Q: The target is a GNAT family acetyltransferase from Reyranella, with this sequence: MKDLVIRSAGPDDTAAISALVQRTVRISNGKDYQAQAIELIVANFAADKVGQRMAERDVFVCQQGDRVVGTIALGGDRLRSLFVDPELQQVGVGARLVAHLEAHARKVGVRELSLSSSLTARGFYERLGYRLIELQEHDGVSTFLMAKVLG

The starting design is a 93-residue minibinder: MSEEERRRELERRAEKKVKELFREAREAGIDIKDPEALLDLVIDYIDEVLDEGELMEFKFALIDAAFKYMEEEGAKEGLEGAFREVVRRKRRR

Predicted structure:
Amino acid sequence: MKDLVIRSAGPDDTAAISALVQRTVRISNGKDYQAQAIELIVANFAADKVGQRMAERDVFVCQQGDRVVGTIALGGDRLRSLFVDPELQQVGVGARLVAHLEAHARKVGVRELSLSSSLTARGFYERLGYRLIELQEHDGVSTFLMAKVLG
Amino acid sequence: MSEEERRRELERRAEKKVKELFREAREAGIDIKDPEALLDLVIDYIDEVLDEGELMEFKFALIDAAFKYMEEEGAKEGLEGAFREVVRRKRRR
């Protein structure tokens, strides 16, 4: 994969991150759900919302040339908001973002990094060394609290 | 579990949850023929229970189930206006 660069994100990246996330959500779900349902959820990733969240987190992006193709955030000891452009999901952008976040987390003193995973993403995190801590349920729908000790 | 089986299970759980929310709302005196009130109820549940990135497919299924319920119960009139107003308010959160 050529010219992938991972770097810290700042306020000037808010619009690009918003566009990446909204496009990813629309593409990944557009054939399965009605446009109105998608737009109600996509509104939660508008630029002002993204900017508010970025103010409370350490945010990183993956760029291909000038285009932001992935993003991840550290909020306290939690891995948050991993989004990867669907066209690049099979080339390791996600794993590289997680590795970058883990290196950063070690540097800032986080000893154990945790996350909440869907069933479909569980295997991805298991392959990266995260282990299941607890099954959590919301009205019968499960999320998986997962964690990794950082050396 | 196949992708189709997983999606159907999410849809069943979303339908069950929407019926529960709207039954409880009716018992509390909320007009179940007011689509804006019903959409707000579903959106408030989504926002209360889950972070912005969690259970995305379930959130979609809940909203789809809410639209289906409102169409079947005769609250179809005003849905487009209600949708626009809820989206407008949500962008300000």

How does it sit on the target?

A: Binder helix 3 lays M56, F60 and I63 against a largely nonpolar patch that includes target V25, A37 and I41, while helix 4 covers target L40. The loop before helix 3 brings acidic residues to the target's arginines, and helices 1 and 2 reach the target loop around D139. All structures and outcomes here are computed predictions, untested by experiment.

Q: What does R93N do at the binder's C-terminus?

A: It is predicted to be tolerated, with no gain. The backbone hydrogen bond to target K49 disappears and asparagine finds no lasting partner, so that link looks dispensable. The starting design remains the running best.

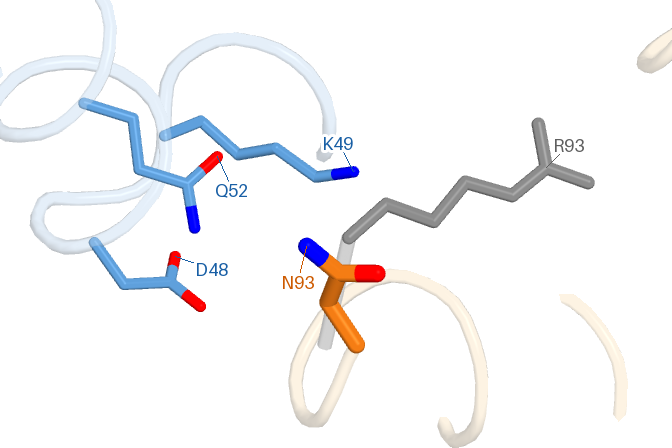
R93N near target D48, K49 and Q52, with the old binder overlaid on the new pose, the old side chain gray, the new one orange and target residues blue. Here and below, any dashes link polar atoms that lie close in one sampled model; only those that persist from model to model count as bonds in the text.

Q: And F60R, in helix 3?

A: This candidate is far less likely to bind, by the model. Phenylalanine nestles among target V25, N29, Y33, A37, I38 and I41, whereas with arginine no reliable pose emerges. Burying a charge in that pocket is probably too costly.

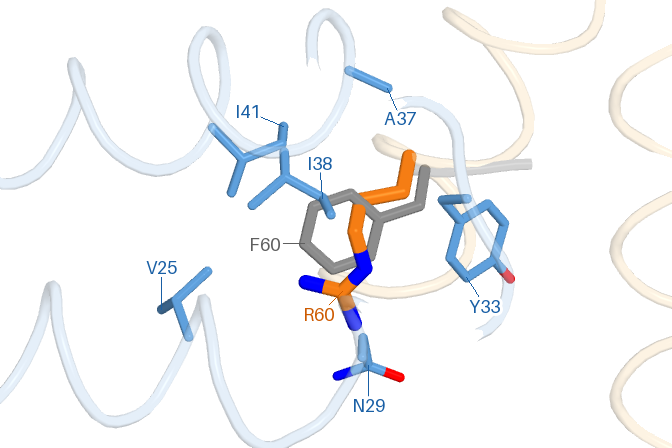
F60R with target V25, N29, Y33, A37, I38 and I41.

Q: How about V86F, in helix 4?

A: It is expected to make little difference and is not kept. Both side chains rest on target L40, and the larger ring finds no additional partner.

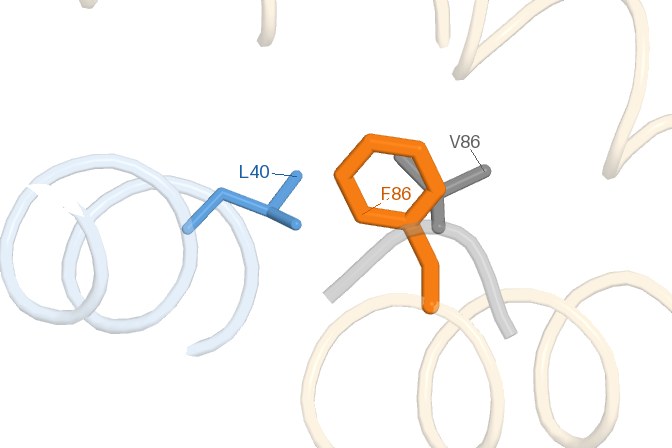
V86F beside target L40.

Q: What happens with Y45E, in helix 2?

A: That is expected to hurt. Tyrosine hydrogen-bonds to target D139, while glutamate puts a negative charge beside it. The lost bond and likely repulsion seem to outweigh the new salt bridges that form in the binder's loop.

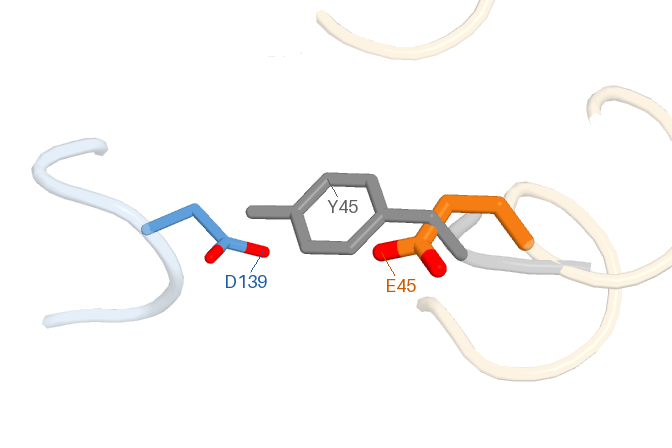
Y45E beside target D139.

Q: And R13D, in helix 1?

A: The charge reversal is predicted to be tolerated, leaving the running best unchanged. Arginine lies against target G140 and V141, whereas aspartate hydrogen-bonds to the backbone of target S142. Other helix 1 contacts drop away, but binder E57 gains a bond to the backbone of target L119, which may compensate.

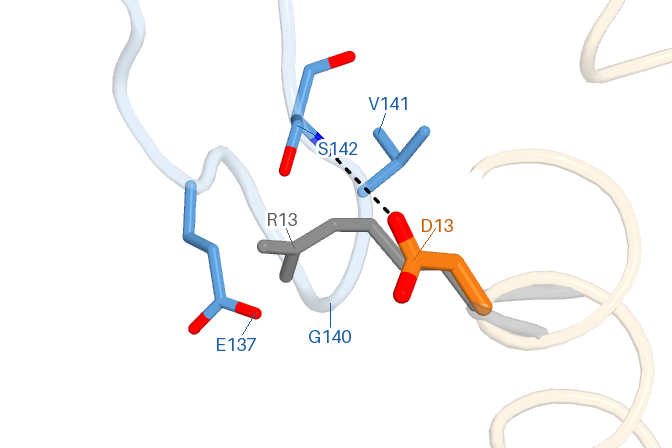
R13D near target G140, V141 and S142, with the old binder overlaid on the new pose.

Q: What about R7L, in the same helix?

A: By the model, it is about as likely to bind, so R7 stays. Leucine gives up the salt bridge to target D32 and makes no stable contact, suggesting that the bridge contributes little.

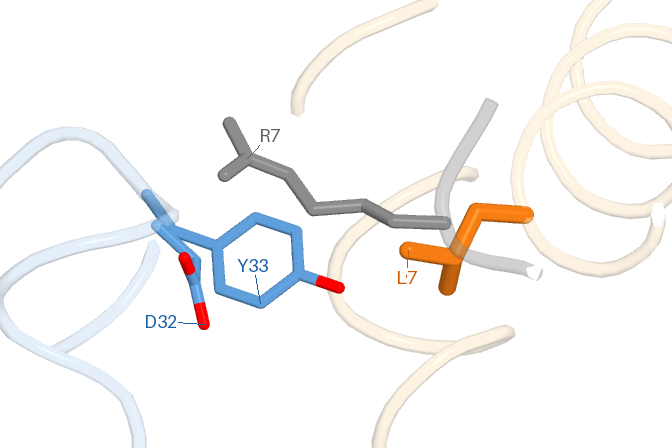
R7L near target D32 and Y33.

Q: How does F67W fare, in helix 3?

A: It is predicted to be neutral and is not adopted. Either ring leans on target Q36, so there appears to be room for bulk but no reward.

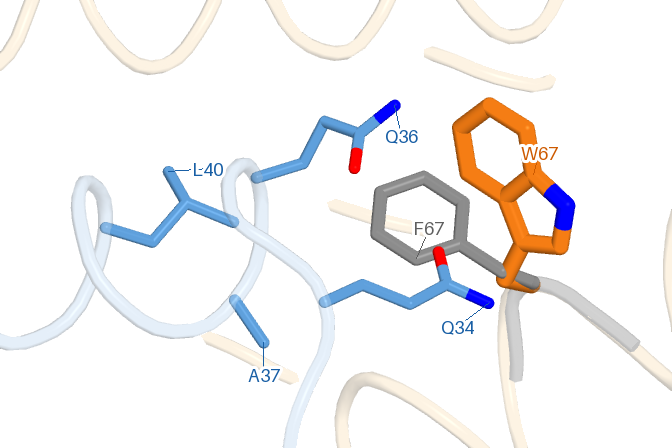
F67W with target Q36, A37 and L40.

Q: And Y45N?

A: This substitution is predicted to be damaging. The hydrogen bond to target D139 goes, the pose shifts, and binder R7 leaves target D32. Asparagine is uncharged, so repulsion cannot explain both results here. More likely, neither replacement has tyrosine's ability to reach D139 with a hydrogen-bond donor.

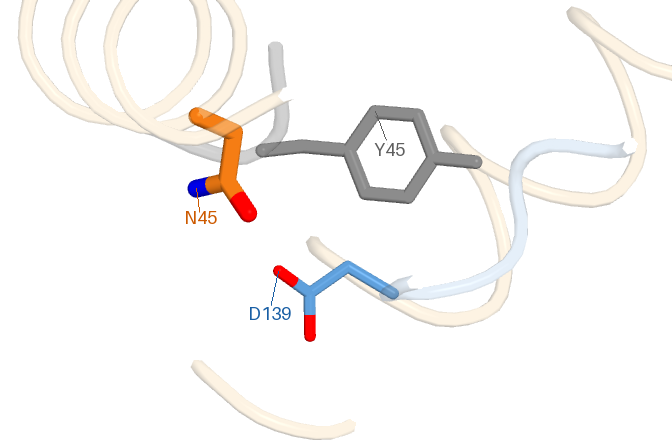
Y45N beside target D139.

Q: What does G53D do, in the loop before helix 3?

A: It is predicted to be advantageous and becomes the running best. Glycine has no lasting contact, while aspartate hydrogen-bonds to target S81. Binder D47 also gains a bond to target N44, and binder E52 trades target R53 for R80, so the benefit may come partly from neighbours resettling.

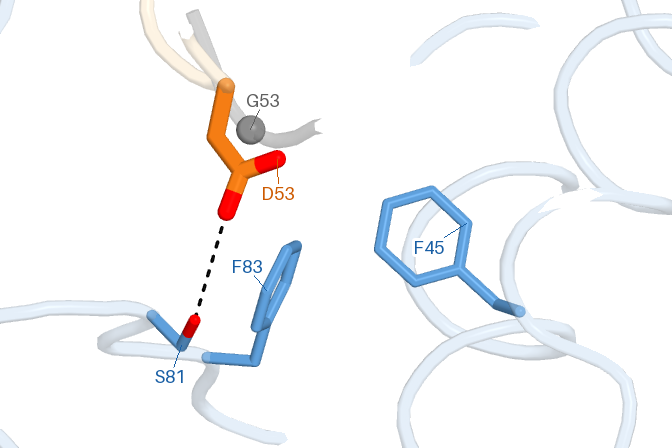
G53D with target F45, S81 and F83.

Q: With that in place, what about L55K in the same loop?

A: Binding becomes less likely, by the model. Leucine fits against target H138, V141 and T143. Lysine loses H138, and binder L10 and F58 lose contacts with that same target loop. The spot seems to prefer an uncharged, nonpolar side chain.

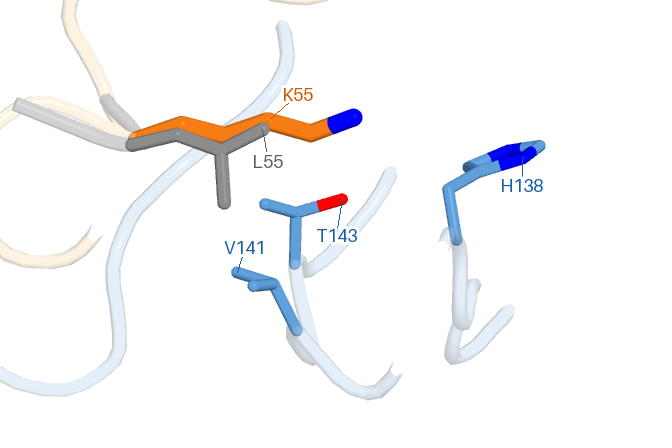
L55K with target H138, V141 and T143.

Q: And K90R, in helix 4?

A: It is expected to help, and joins G53D in the running best. Lysine touches target L40 and A43 and bonds to N44, but sits near the like charge of target K49. Arginine lies along N44 and makes backbone hydrogen bonds with L40 and K49. Its longer reach and extra donors may suit this site better.

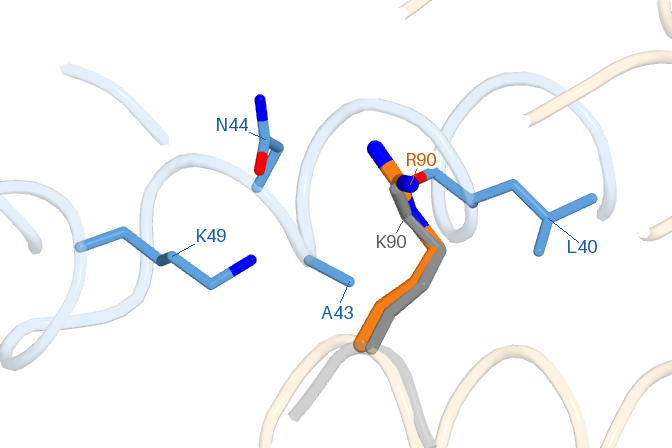
K90R with target L40, A43, N44 and K49.

Q: What comes of I43L, in helix 2?

A: It is predicted to be damaging. Both isomers touch target L40, so the local contact does not explain it. Elsewhere, binder M56 loses target I41 and binder R90 loses its bond to L40, perhaps because the altered branching nudges neighbouring helices.

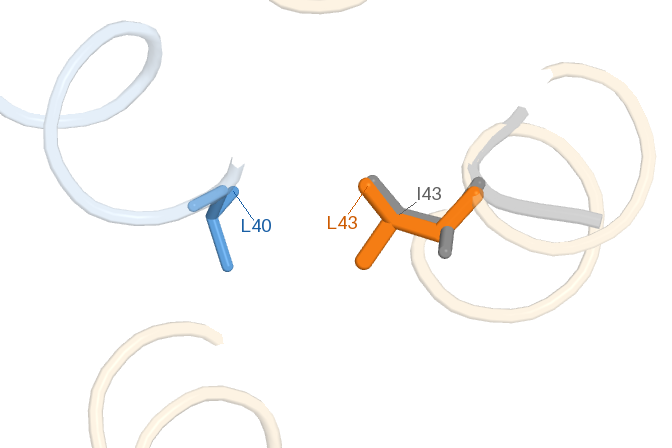
I43L beside target L40.

Q: How about E52N, in the loop before helix 3?

A: It is expected neither to help nor to hurt, so E52 stays. A salt bridge to target R78 gives way to a hydrogen bond with target S116. Binder D53 also loses its bond to target S81, a hint that this loop has more than one workable arrangement.

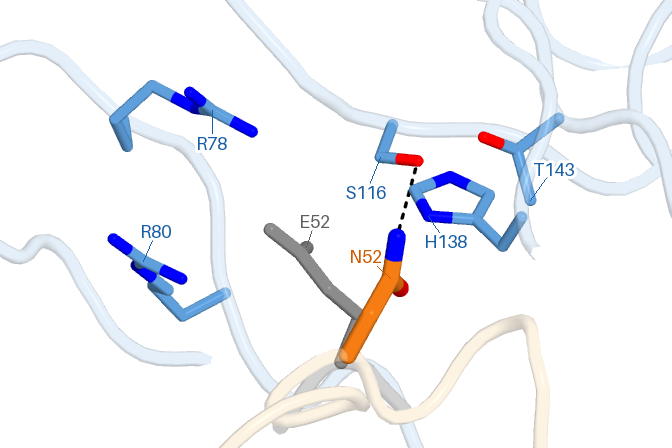
E52N with target R78, R80 and S116.

Q: And F60H?

A: That is predicted to be severely damaging. Histidine keeps most of phenylalanine's neighbours but loses target V25, and binder M56 loses target F83. A polar ring is probably poorly compensated for shedding water in this pocket.

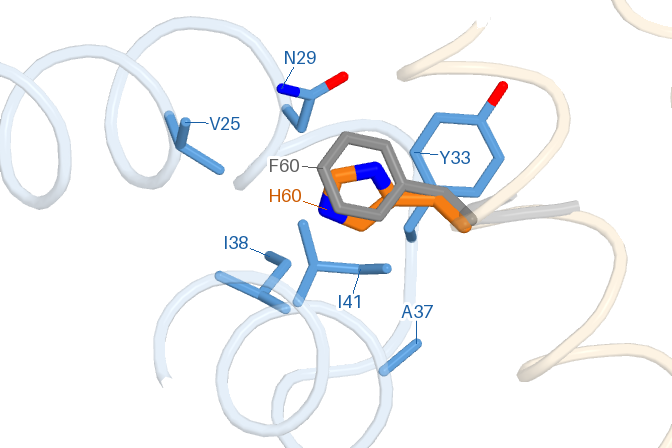
F60H with target V25, N29, Y33, A37, I38 and I41.

Q: What about F60I?

A: This candidate is more likely to bind, by the model, making G53D+K90R+F60I the running best. Isoleucine touches the same target residues as histidine and also misses V25, so nonpolar character seems to separate it from histidine and arginine. Binder A61 now meets target Y33, and binder D64 hydrogen-bonds to target Q34. A hydrophobic side chain smaller than phenylalanine may let helix 3 settle closer.

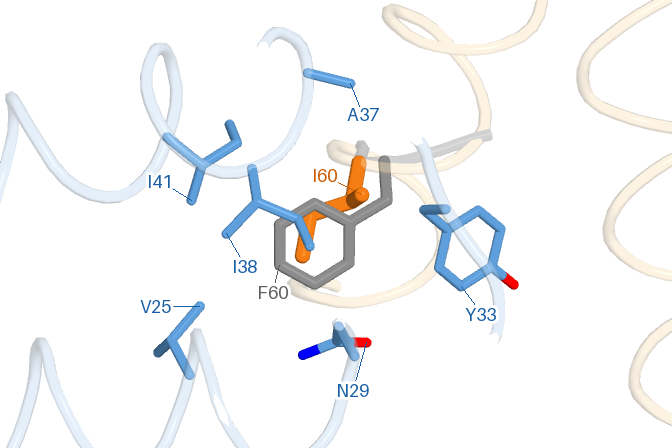
F60I with target V25, N29, Y33, A37, I38 and I41.

Q: How does E11L fare, in helix 1?

A: It is predicted to be tolerated, without displacing the running best. Glutamate and leucine both lie against target Y33, a contact that seems indifferent to the charge.

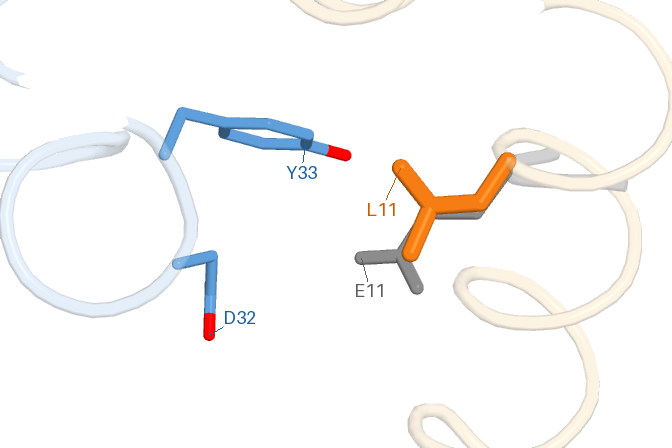
E11L near target D32 and Y33.

Q: And K68F, in helix 3?

A: No real change is expected, and K68 stays. Lysine only grazes target Q34. Phenylalanine sits against it more fully, but covering that polar residue apparently adds little.

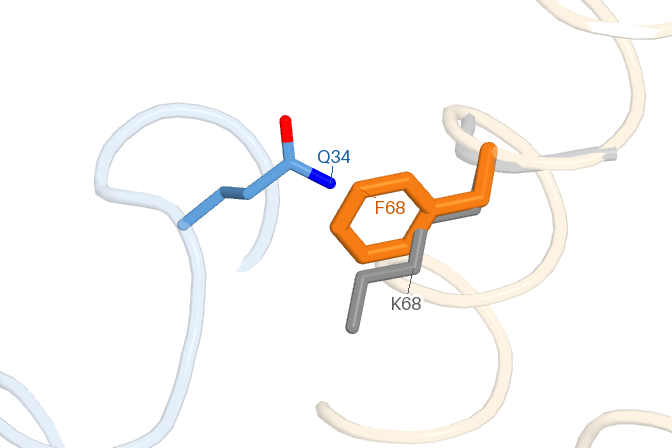
K68F beside target Q34.

Q: What does E52K do?

A: The model rates it about equally likely to bind, and it is not kept. The salt bridges to target R78 and R80 vanish, and lysine rests on target H138 instead. Together with E52N, this suggests that those bridges are replaceable.

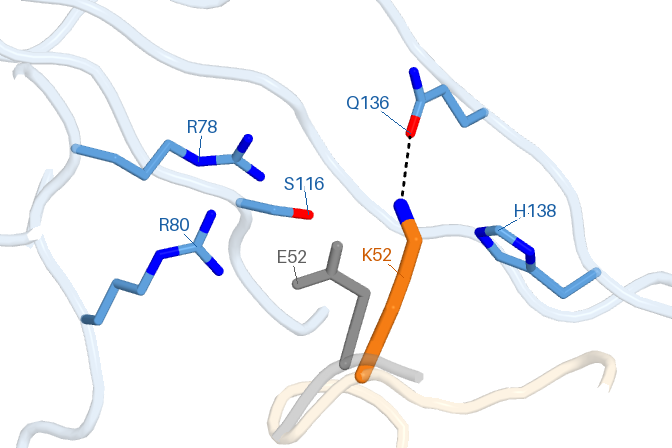
E52K with target R78, R80 and H138.

Q: Which design comes out best overall?

A: G53D+K90R+F60I, which the model rates far more likely to bind than the start, with a confidently predicted interface. Its sequence is: MSEEERRRELERRAEKKVKELFREAREAGIDIKDPEALLDLVIDYIDEVLDEDELMEFKIALIDAAFKYMEEEGAKEGLEGAFREVVRRRRRR

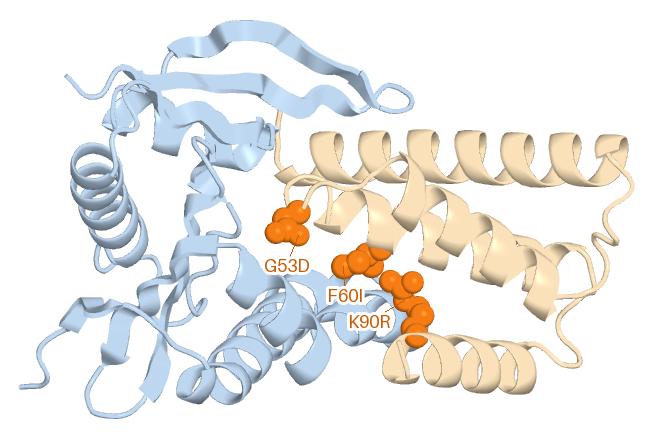
The final complex, with the target pale blue, the binder pale orange and the side chains from G53D+K90R+F60I as orange spheres.

Q: So what does this target want from a binder?

A: The predictions favor a nonpolar core, with binder M56, I60 and I63 around target I41, and binder F83, V86 and V87 over target L40. Position 60 is the most sensitive of those varied: isoleucine does best, phenylalanine serves, and histidine and arginine are strongly disfavored.

Around that core, they favor tyrosine at binder position 45 to reach target D139, aspartate at 53 beside target S81, leucine at 55 against target H138 and T143, and arginine at 90 for backbone hydrogen bonding. They argue against shorter polar side chains at 45, lysine at 55 and even leucine for isoleucine at 43. Binder positions 7, 11, 13, 52, 67, 68, 86 and 93 accept the substitutions tried, with no predicted gain from larger rings and little cost from losing the salt bridges there.